# Side-chain replacements in a minibinder against a Bacillota MutT/Nudix hydrolase

The most distinctive residue at this site was a helical lysine of the target, which offered both a positive charge and a long hydrocarbon stem beside an exposed β-strand edge. The target was a MutT/Nudix family hydrolase from Bacillota. All structures and outcomes here were computed from models of the interface, not measured.

Target sequence: MDQLRYTICFIKREDEVLLLNREKPSWMGSWNGVGGKFQNSETPMECILREIHEETGMKFQEAKFKGIVTWDEGDKDIGGMYLFLIEVPANYNYSVPVKTREGILDWKKISWVMNPENTGIAANVPKYLPKMLKEEGEFRYHCVFKNKMLLGVNIEEI

Starting binder, 66 residues: NDDDATDREVPFKLSLRDKGEARSVTMRVRGLTAREASELFERLANVFMSGDAAALQAFQDKHAAR

Computed backbone of the complex, before any changes:
Amino acid sequence: MDQLRYTICFIKREDEVLLLNREKPSWMGSWNGVGGKFQNSETPMECILREIHEETGMKFQEAKFKGIVTWDEGDKDIGGMYLFLIEVPANYNYSVPVKTREGILDWKKISWVMNPENTGIAANVPKYLPKMLKEEGEFRYHCVFKNKMLLGVNIEEI
Amino acid sequence: NDDDATDREVPFKLSLRDKGEARSVTMRVRGLTAREASELFERLANVFMSGDAAALQAFQDKHAAR
């Protein structure tokens, strides 16, 4: 629990996911899921539901745990986050783009996320998003970076 | 320098363990800029995740360092 410092959630509406382009450090300058650091003695579920409410105004009672995303950044500390999914109906009414204190929220097509020419998405997201959306179960998606380049992905059911 | 092609071999590594299935690939590349390596890794990852072993082998035959 205390070993991972972050939570992240993808909120899916049909073929779109709600993403946030942050203007502050961690994940700054790239589109990524909604989430953030733990506060107090929160569980991962409490953390992600709070972050979603704070960043989007949406209130959910639960999110589906999909595993963890971890990474090696070339130092002794391994980063990581608890990964969640929320699916909303096709007609879910949440108008975008939204300017928030954290950055800009927008619905993005999954095809946009997966486009090989996309330079706006956080590099690890395309490596785990399809599997975490499509498959049951919980996985560790471990990403190995060298010189700020993603050069390894190890996926293991947990 | 991330913009310069590297002389050293760089290993691209992917693995998956799922529902009793286990598979992995290591593909070594050389002579790529950081951008080229990133783009090639993306394409390798897509082929790997498809589960198409023949496509993966063909990709390695085409792109791996000699």
């Amino acid at each position: 629990m205390d070993q991972l410092r972050y939570t992240i959630c993808f909120i899916k509406r049909e073929d779109e996911v709600l993403l946030l382009n942050r203007e502050k450090p961690s994940w700054m300058g790239s589109w990524n899921g909604v989430g953030g650091k733990f506060q107090n003695s929160e569980t991962p579920m409490e953390c992600i539901l709070r972050e979603i409410h704070e960043e989007t105004g949406m209130k959910f009672q639960e999110a589906k745990f999909k595993g963890i995303v971890t990474w090696d950044e070339g130092d002794k500390d391994i980063g990581g986050m608890y990964l969640f999914l929320i699916e909303v109906p096709a007609n879910y009414n949440y108008s975008v783009p939204v300017k928030t204190r954290e950055g800009i929220l927008d619905w993005k097509k999954i095809s946009w996320v997966m486009n090989p020419e996309n330079t706006g998405i956080a590099a690890n997201v395309p490596k785990y998003l399809p599997k975490m959306l499509k498959e049951e179960g919980e996985f560790r998606y471990h990403c190995v970076f060298k010189n700020k380049m993603l050069l390894g992905v190890n996926i293991e059911e947990i | 320098n991330d913009d310069d092609a590297t002389d050293r071999e760089v290993p691209f590594k992917l693995s998956l363990r799922d529902k009793g299935e286990a598979r992995s690939v290591t593909m070594r590349v050389r002579g790529l800029t950081a951008r080229e390596a990133s783009e090639l890794f993306e394409r390798l990852a897509n082929v790997f995740m498809s589960g198409d072993a023949a496509a993966l082998q063909a990709f390695q035959d085409k792109h791996a360092a000699r």

The binder's first strand paired with that edge, its K13, S15 and R17 forming backbone hydrogen bonds with target L151, V153, I155 and E157. Its first helix set F41, E42 and A45 against the target's lysine, K127. Each candidate was made from the best design so far, and only improvements were carried forward.

## Candidate 1: R17→I

With R17→I installed, the binder was predicted to be far inferior. Arginine had paired its backbone with target I155 and E157 and rested against E156. Isoleucine held no lasting contact, and the binder sat differently. A positive side chain probably suited this acidic stretch.

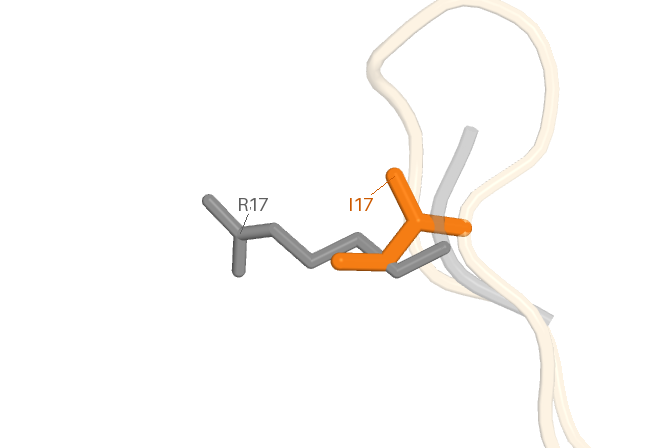
R17→I with the old binder laid onto the new pose, the old side chain gray and the new orange; target residues, blue in other close-ups, are too distant to be drawn. Only one of the repeated predictions is pictured each time, with dashes for its possible hydrogen bonds; a bond that most other predictions lack is treated as absent in the text.

## Candidate 2: V10→Y and E39→R

V10→Y with E39→R: a better predicted binder. Position 10 moved its packing from target L151 to M149, while position 39, previously unengaged, formed a salt bridge with target E117. Either the larger ring or the reversed charge could have helped, and both were kept.

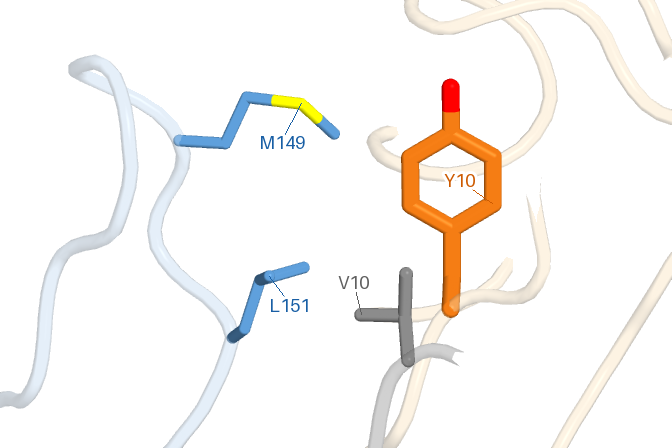
V10→Y with target M149 and L151.

## Candidate 3: L14→I and A45→E

In the models, L14→I with A45→E appeared to compromise binding severely. L14 had touched target V153 and A45 had touched target K127, but the variant could not be placed reliably. Altered branching or a partly buried carboxylate might have been responsible.

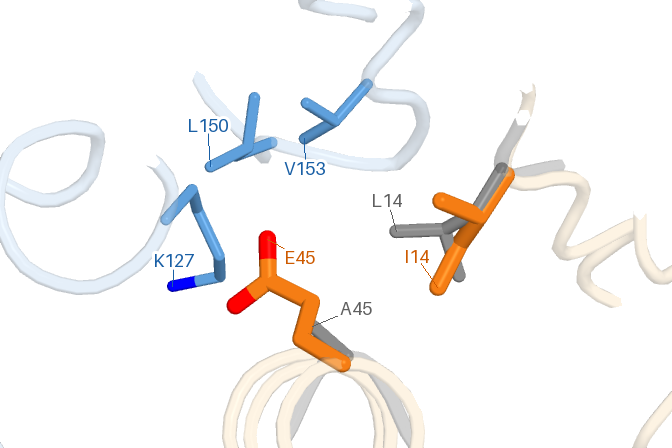
A45→E and L14→I on the earlier pose, with target K127, L150 and V153.

## Candidate 4: K13→L

The K13→L form was predicted to grip the target about as tightly. Both residues made the same backbone hydrogen bonds to target L151 and V153, suggesting that the positive charge was dispensable. The best design so far retained lysine.

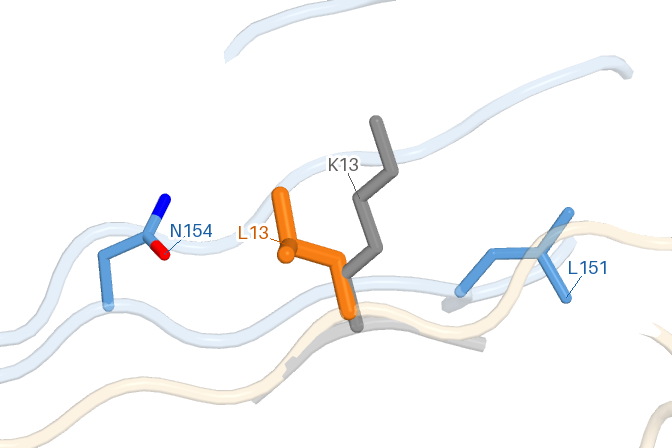
K13→L with target L151 and N154.

## Candidate 5: E42→Q

With E42→Q installed, the modelled binder proved far inferior. The salt bridge to target K127 vanished, and the binder moved, bringing glutamine against target E23. Glutamine nearly matches glutamate in shape, so the charge had probably helped locate the helix.

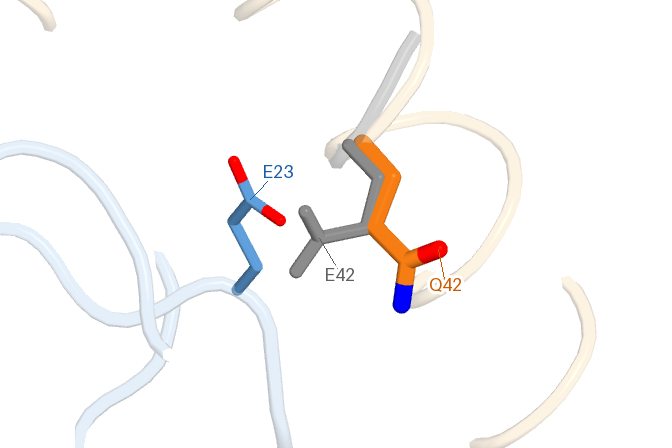
E42→Q with target E23, the old binder laid onto the new pose.

## Candidate 6: S15→L

S15→L: a much worse predicted binder. Serine had hydrogen-bonded to target N154 while its backbone paired with V153 and I155. No dependable arrangement emerged with leucine, perhaps because it was bulkier and lacked the hydroxyl.

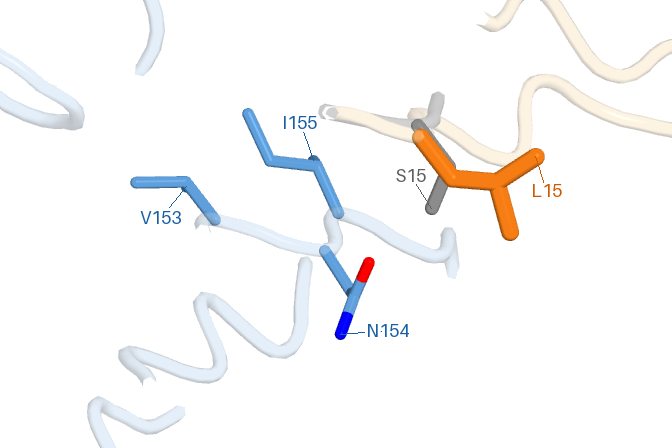
S15→L on the earlier pose, with target V153, N154 and I155.

## Candidate 7: D18→A

By the predictions, D18→A appeared to boost binding. Aspartate had formed a salt bridge with target K131 and touched F139, but it also lay near the target's acidic E135 and E157. Alanine simply rested against E157. Relief from repulsion apparently outweighed the lost salt bridge, and A18 was carried forward.

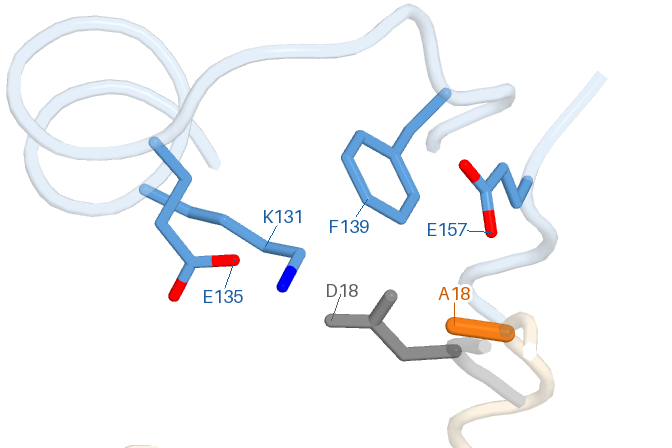
D18→A with target K131, E135, F139 and E157.

## Candidate 8: A37→E and E42→I

The form carrying A37→E and E42→I was expected to grip far less tightly. A37 had grazed target M149, while E42 had touched target P116 and paired with K127. The variant's placement was uncertain. Losing that charge pair would fit candidate 5, though the new glutamate might also have hurt.

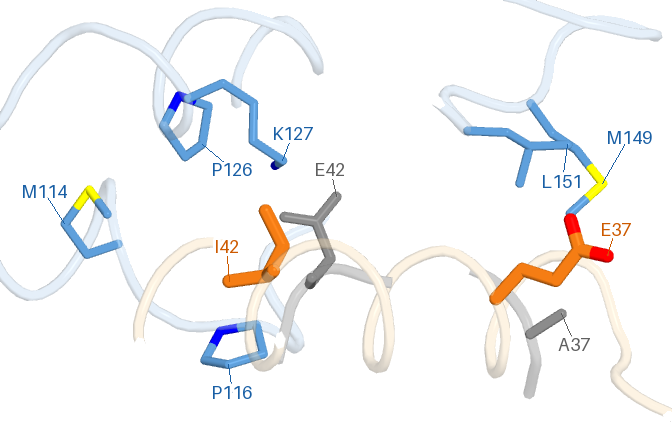
E42→I and A37→E on the earlier pose, with target residues including P116, K127 and M149.

## Candidate 9: A18→L

With A18→L installed, the binder was computed to be far inferior. Alanine had fitted against target E157, whereas leucine yielded no trustworthy complex. This charged corner seemed to suit a small neutral residue better than an acid or a bulky hydrophobe.

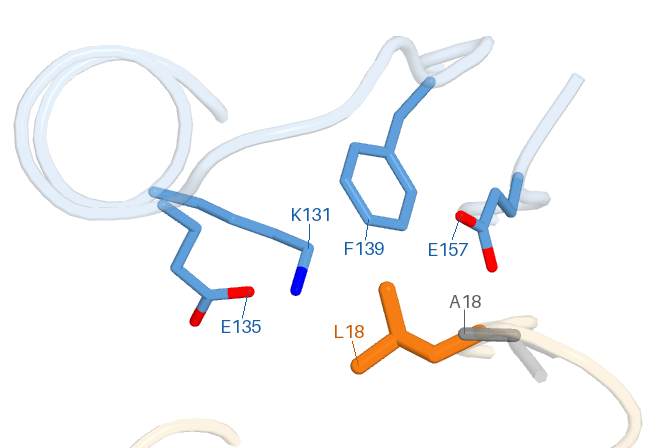
A18→L on the earlier pose, with target K131, E135, F139 and E157.

## Candidate 10: K13→E

K13→E: a far worse binder in the models. Lysine's backbone had paired with target L151 and V153, but glutamate left the binder without a credible placement. Since leucine was tolerated, negative charge was the likely problem, although the contacts did not show why.

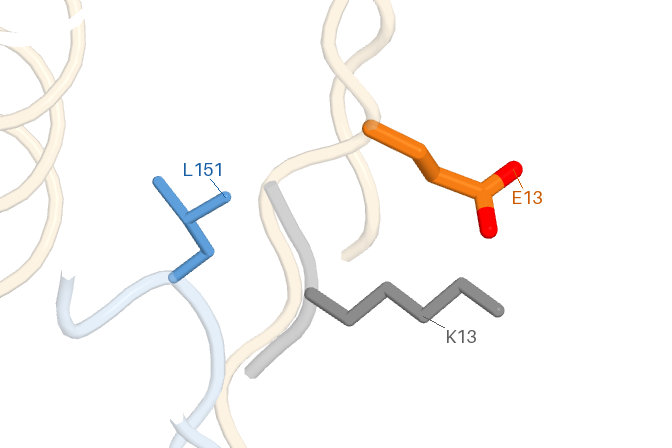
K13→E on the earlier pose, with target L151.

## Candidate 11: S15→E

As modelled, S15→E appeared to compromise binding badly. Serine's bonds to target V153, N154 and I155 gave way to an unresolved arrangement. Glutamate can accept hydrogen bonds, so polarity alone seemed insufficient; like leucine, it may have been too large.

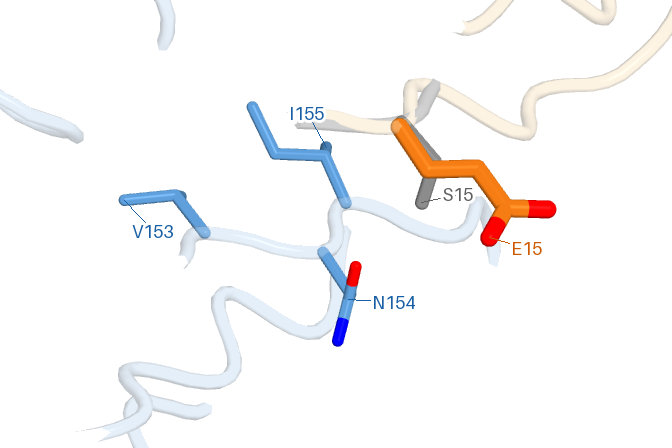
S15→E on the earlier pose, with target V153, N154 and I155.

## Candidate 12: R39→Y

The R39→Y form was predicted to grip less tightly. Arginine's salt bridge with target E117 became a glancing contact with P116 and E117. This single replacement suggested that the charge pair contributed in its own right.

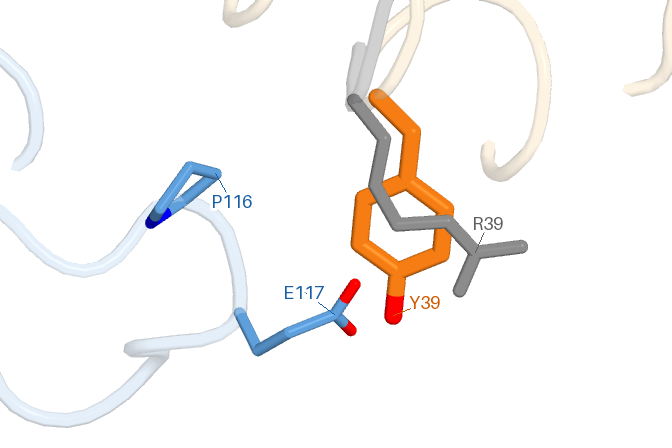
R39→Y with target P116 and E117.

## Candidate 13: R39→Q and F41→Y

With R39→Q and F41→Y installed, the predicted binder was far inferior. F41 had nestled against target K127 and the strand from L150 to V153. In the altered pose, tyrosine hydrogen-bonded to target N21 and touched R22 and E23, while position 39 lost its salt bridge. A hydroxyl may have suited the original nonpolar patch poorly, but the two effects could not be separated.

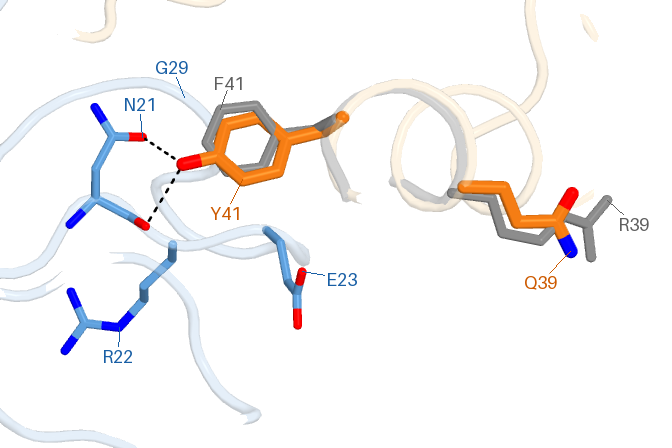
F41→Y and R39→Q with target N21, R22, E23 and G29, the old binder laid onto the new pose.

## Candidate 14: Y10→F and K13→E

Y10→F with K13→E: a much worse computed binder. Y10 had lain against target M149 and K13 had paired with the target strand, but no reliable complex remained. K13→E had done similar damage alone, so this said little about the tyrosine hydroxyl.

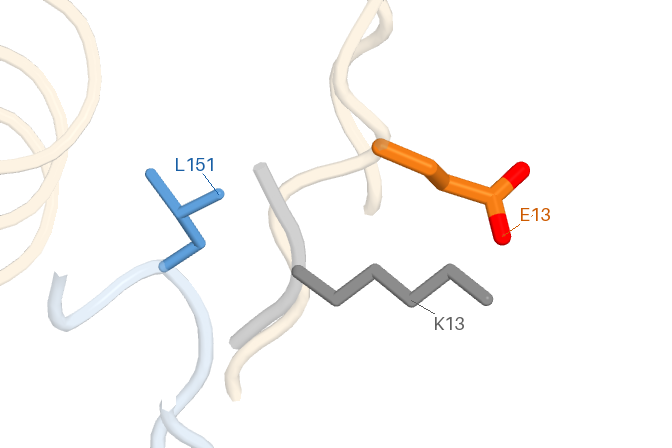
K13→E on the earlier pose, with target L151.

## Candidate 15: A34→G and F41→I

In the calculations, A34→G with F41→I appeared to weaken binding greatly. A34 had touched target M149 and F41 had covered the patch around target G152; the variant found no convincing position. Glycine might have loosened the helix, or isoleucine might have filled the ring's space poorly.

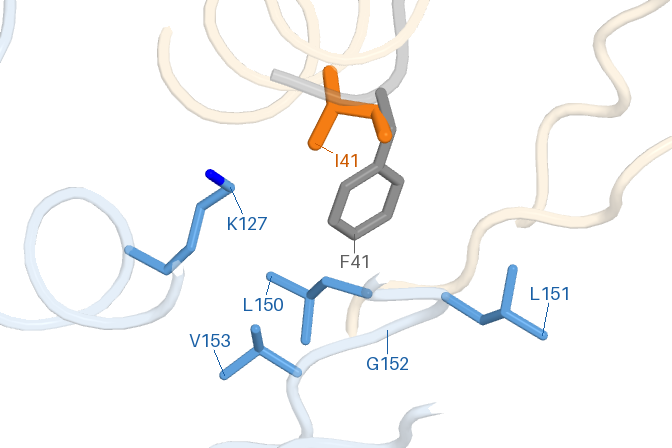
F41→I with target K127 and L150 through V153.

## Candidate 16: A45→F

The A45→F form was predicted to grip more tightly. Alanine had reached only target K127, whereas phenylalanine also reached V153, plausibly burying more nonpolar surface between the target's helix and strand. Binder A18 lost its contact with target E157, but F45 was kept.

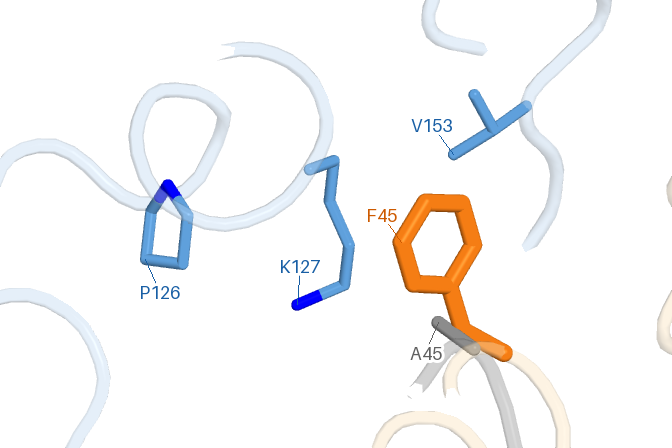
A45→F with target P126, K127 and V153.

## Candidate 17: S15→T

With S15→T installed, the modelled binder proved roughly equivalent. Threonine preserved the backbone pairing and the hydrogen bond to target N154, and its added packing there brought no evident gain. A small hydroxyl side chain seemed sufficient, and serine stayed.

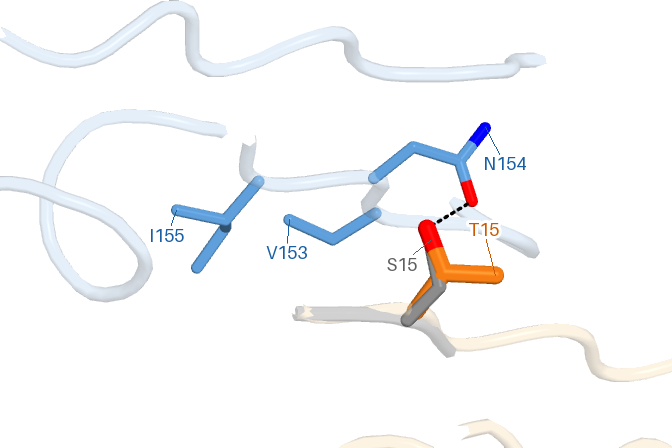
S15→T with target V153, N154 and I155.

## Candidate 18: Y10→N and F41→L

Y10→N with F41→L: a far worse predicted binder. The rings that had covered target M149 and the G152 patch were both removed, and the binder's location became doubtful. Reduced nonpolar coverage was a plausible cause, though neither replacement was tested alone.

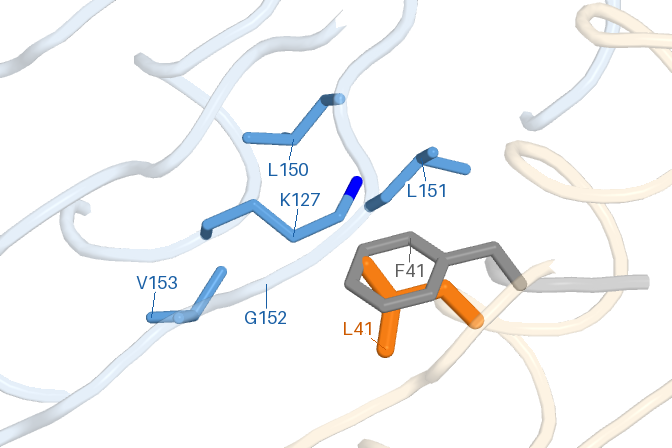
F41→L on the earlier pose, with target K127 and L150 through V153.

## What this target wants from a binder

The best design overall was candidate 16, which carried V10→Y, D18→A, E39→R and A45→F. It was predicted to bind far better than the start, with a confidently modelled interface.

Final sequence: NDDDATDREYPFKLSLRAKGEARSVTMRVRGLTAREASRLFERLFNVFMSGDAAALQAFQDKHAAR

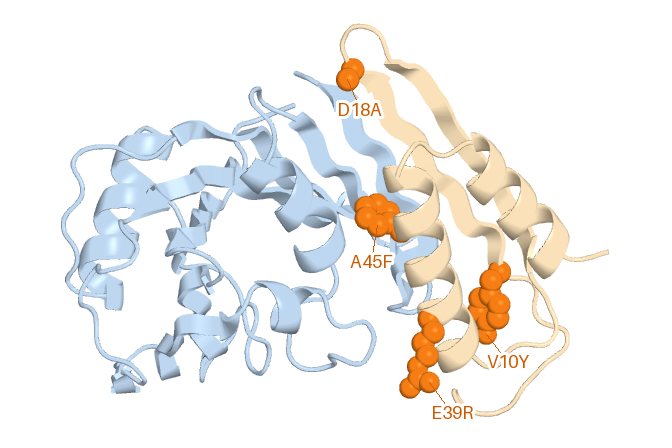
The final complex, target pale blue and binder pale orange, with side chains that differ from the start as orange spheres.

The predictions favored a binder strand paired to the target's edge through the backbones of positions 13, 15 and 17. Alongside, binder Y10, F12, L14 and L16 covered target M149, L151, V153 and I155, respectively. The preferred side chains were lysine or leucine at 13, serine or threonine at 15, arginine at 17 and alanine at 18.

On the binder's helix, the models favored phenylalanines at 41 and 45 against target K127 and V153, flanked by complementary charges: binder E42 for target K127, and binder R39 for target E117.

They disfavored acids at binder positions 13 and 18, larger side chains such as leucine at 15 and 18, isoleucine at 17, and loss of either helix salt bridge. Every candidate that replaced F41 also fared far worse, although each carried a second replacement.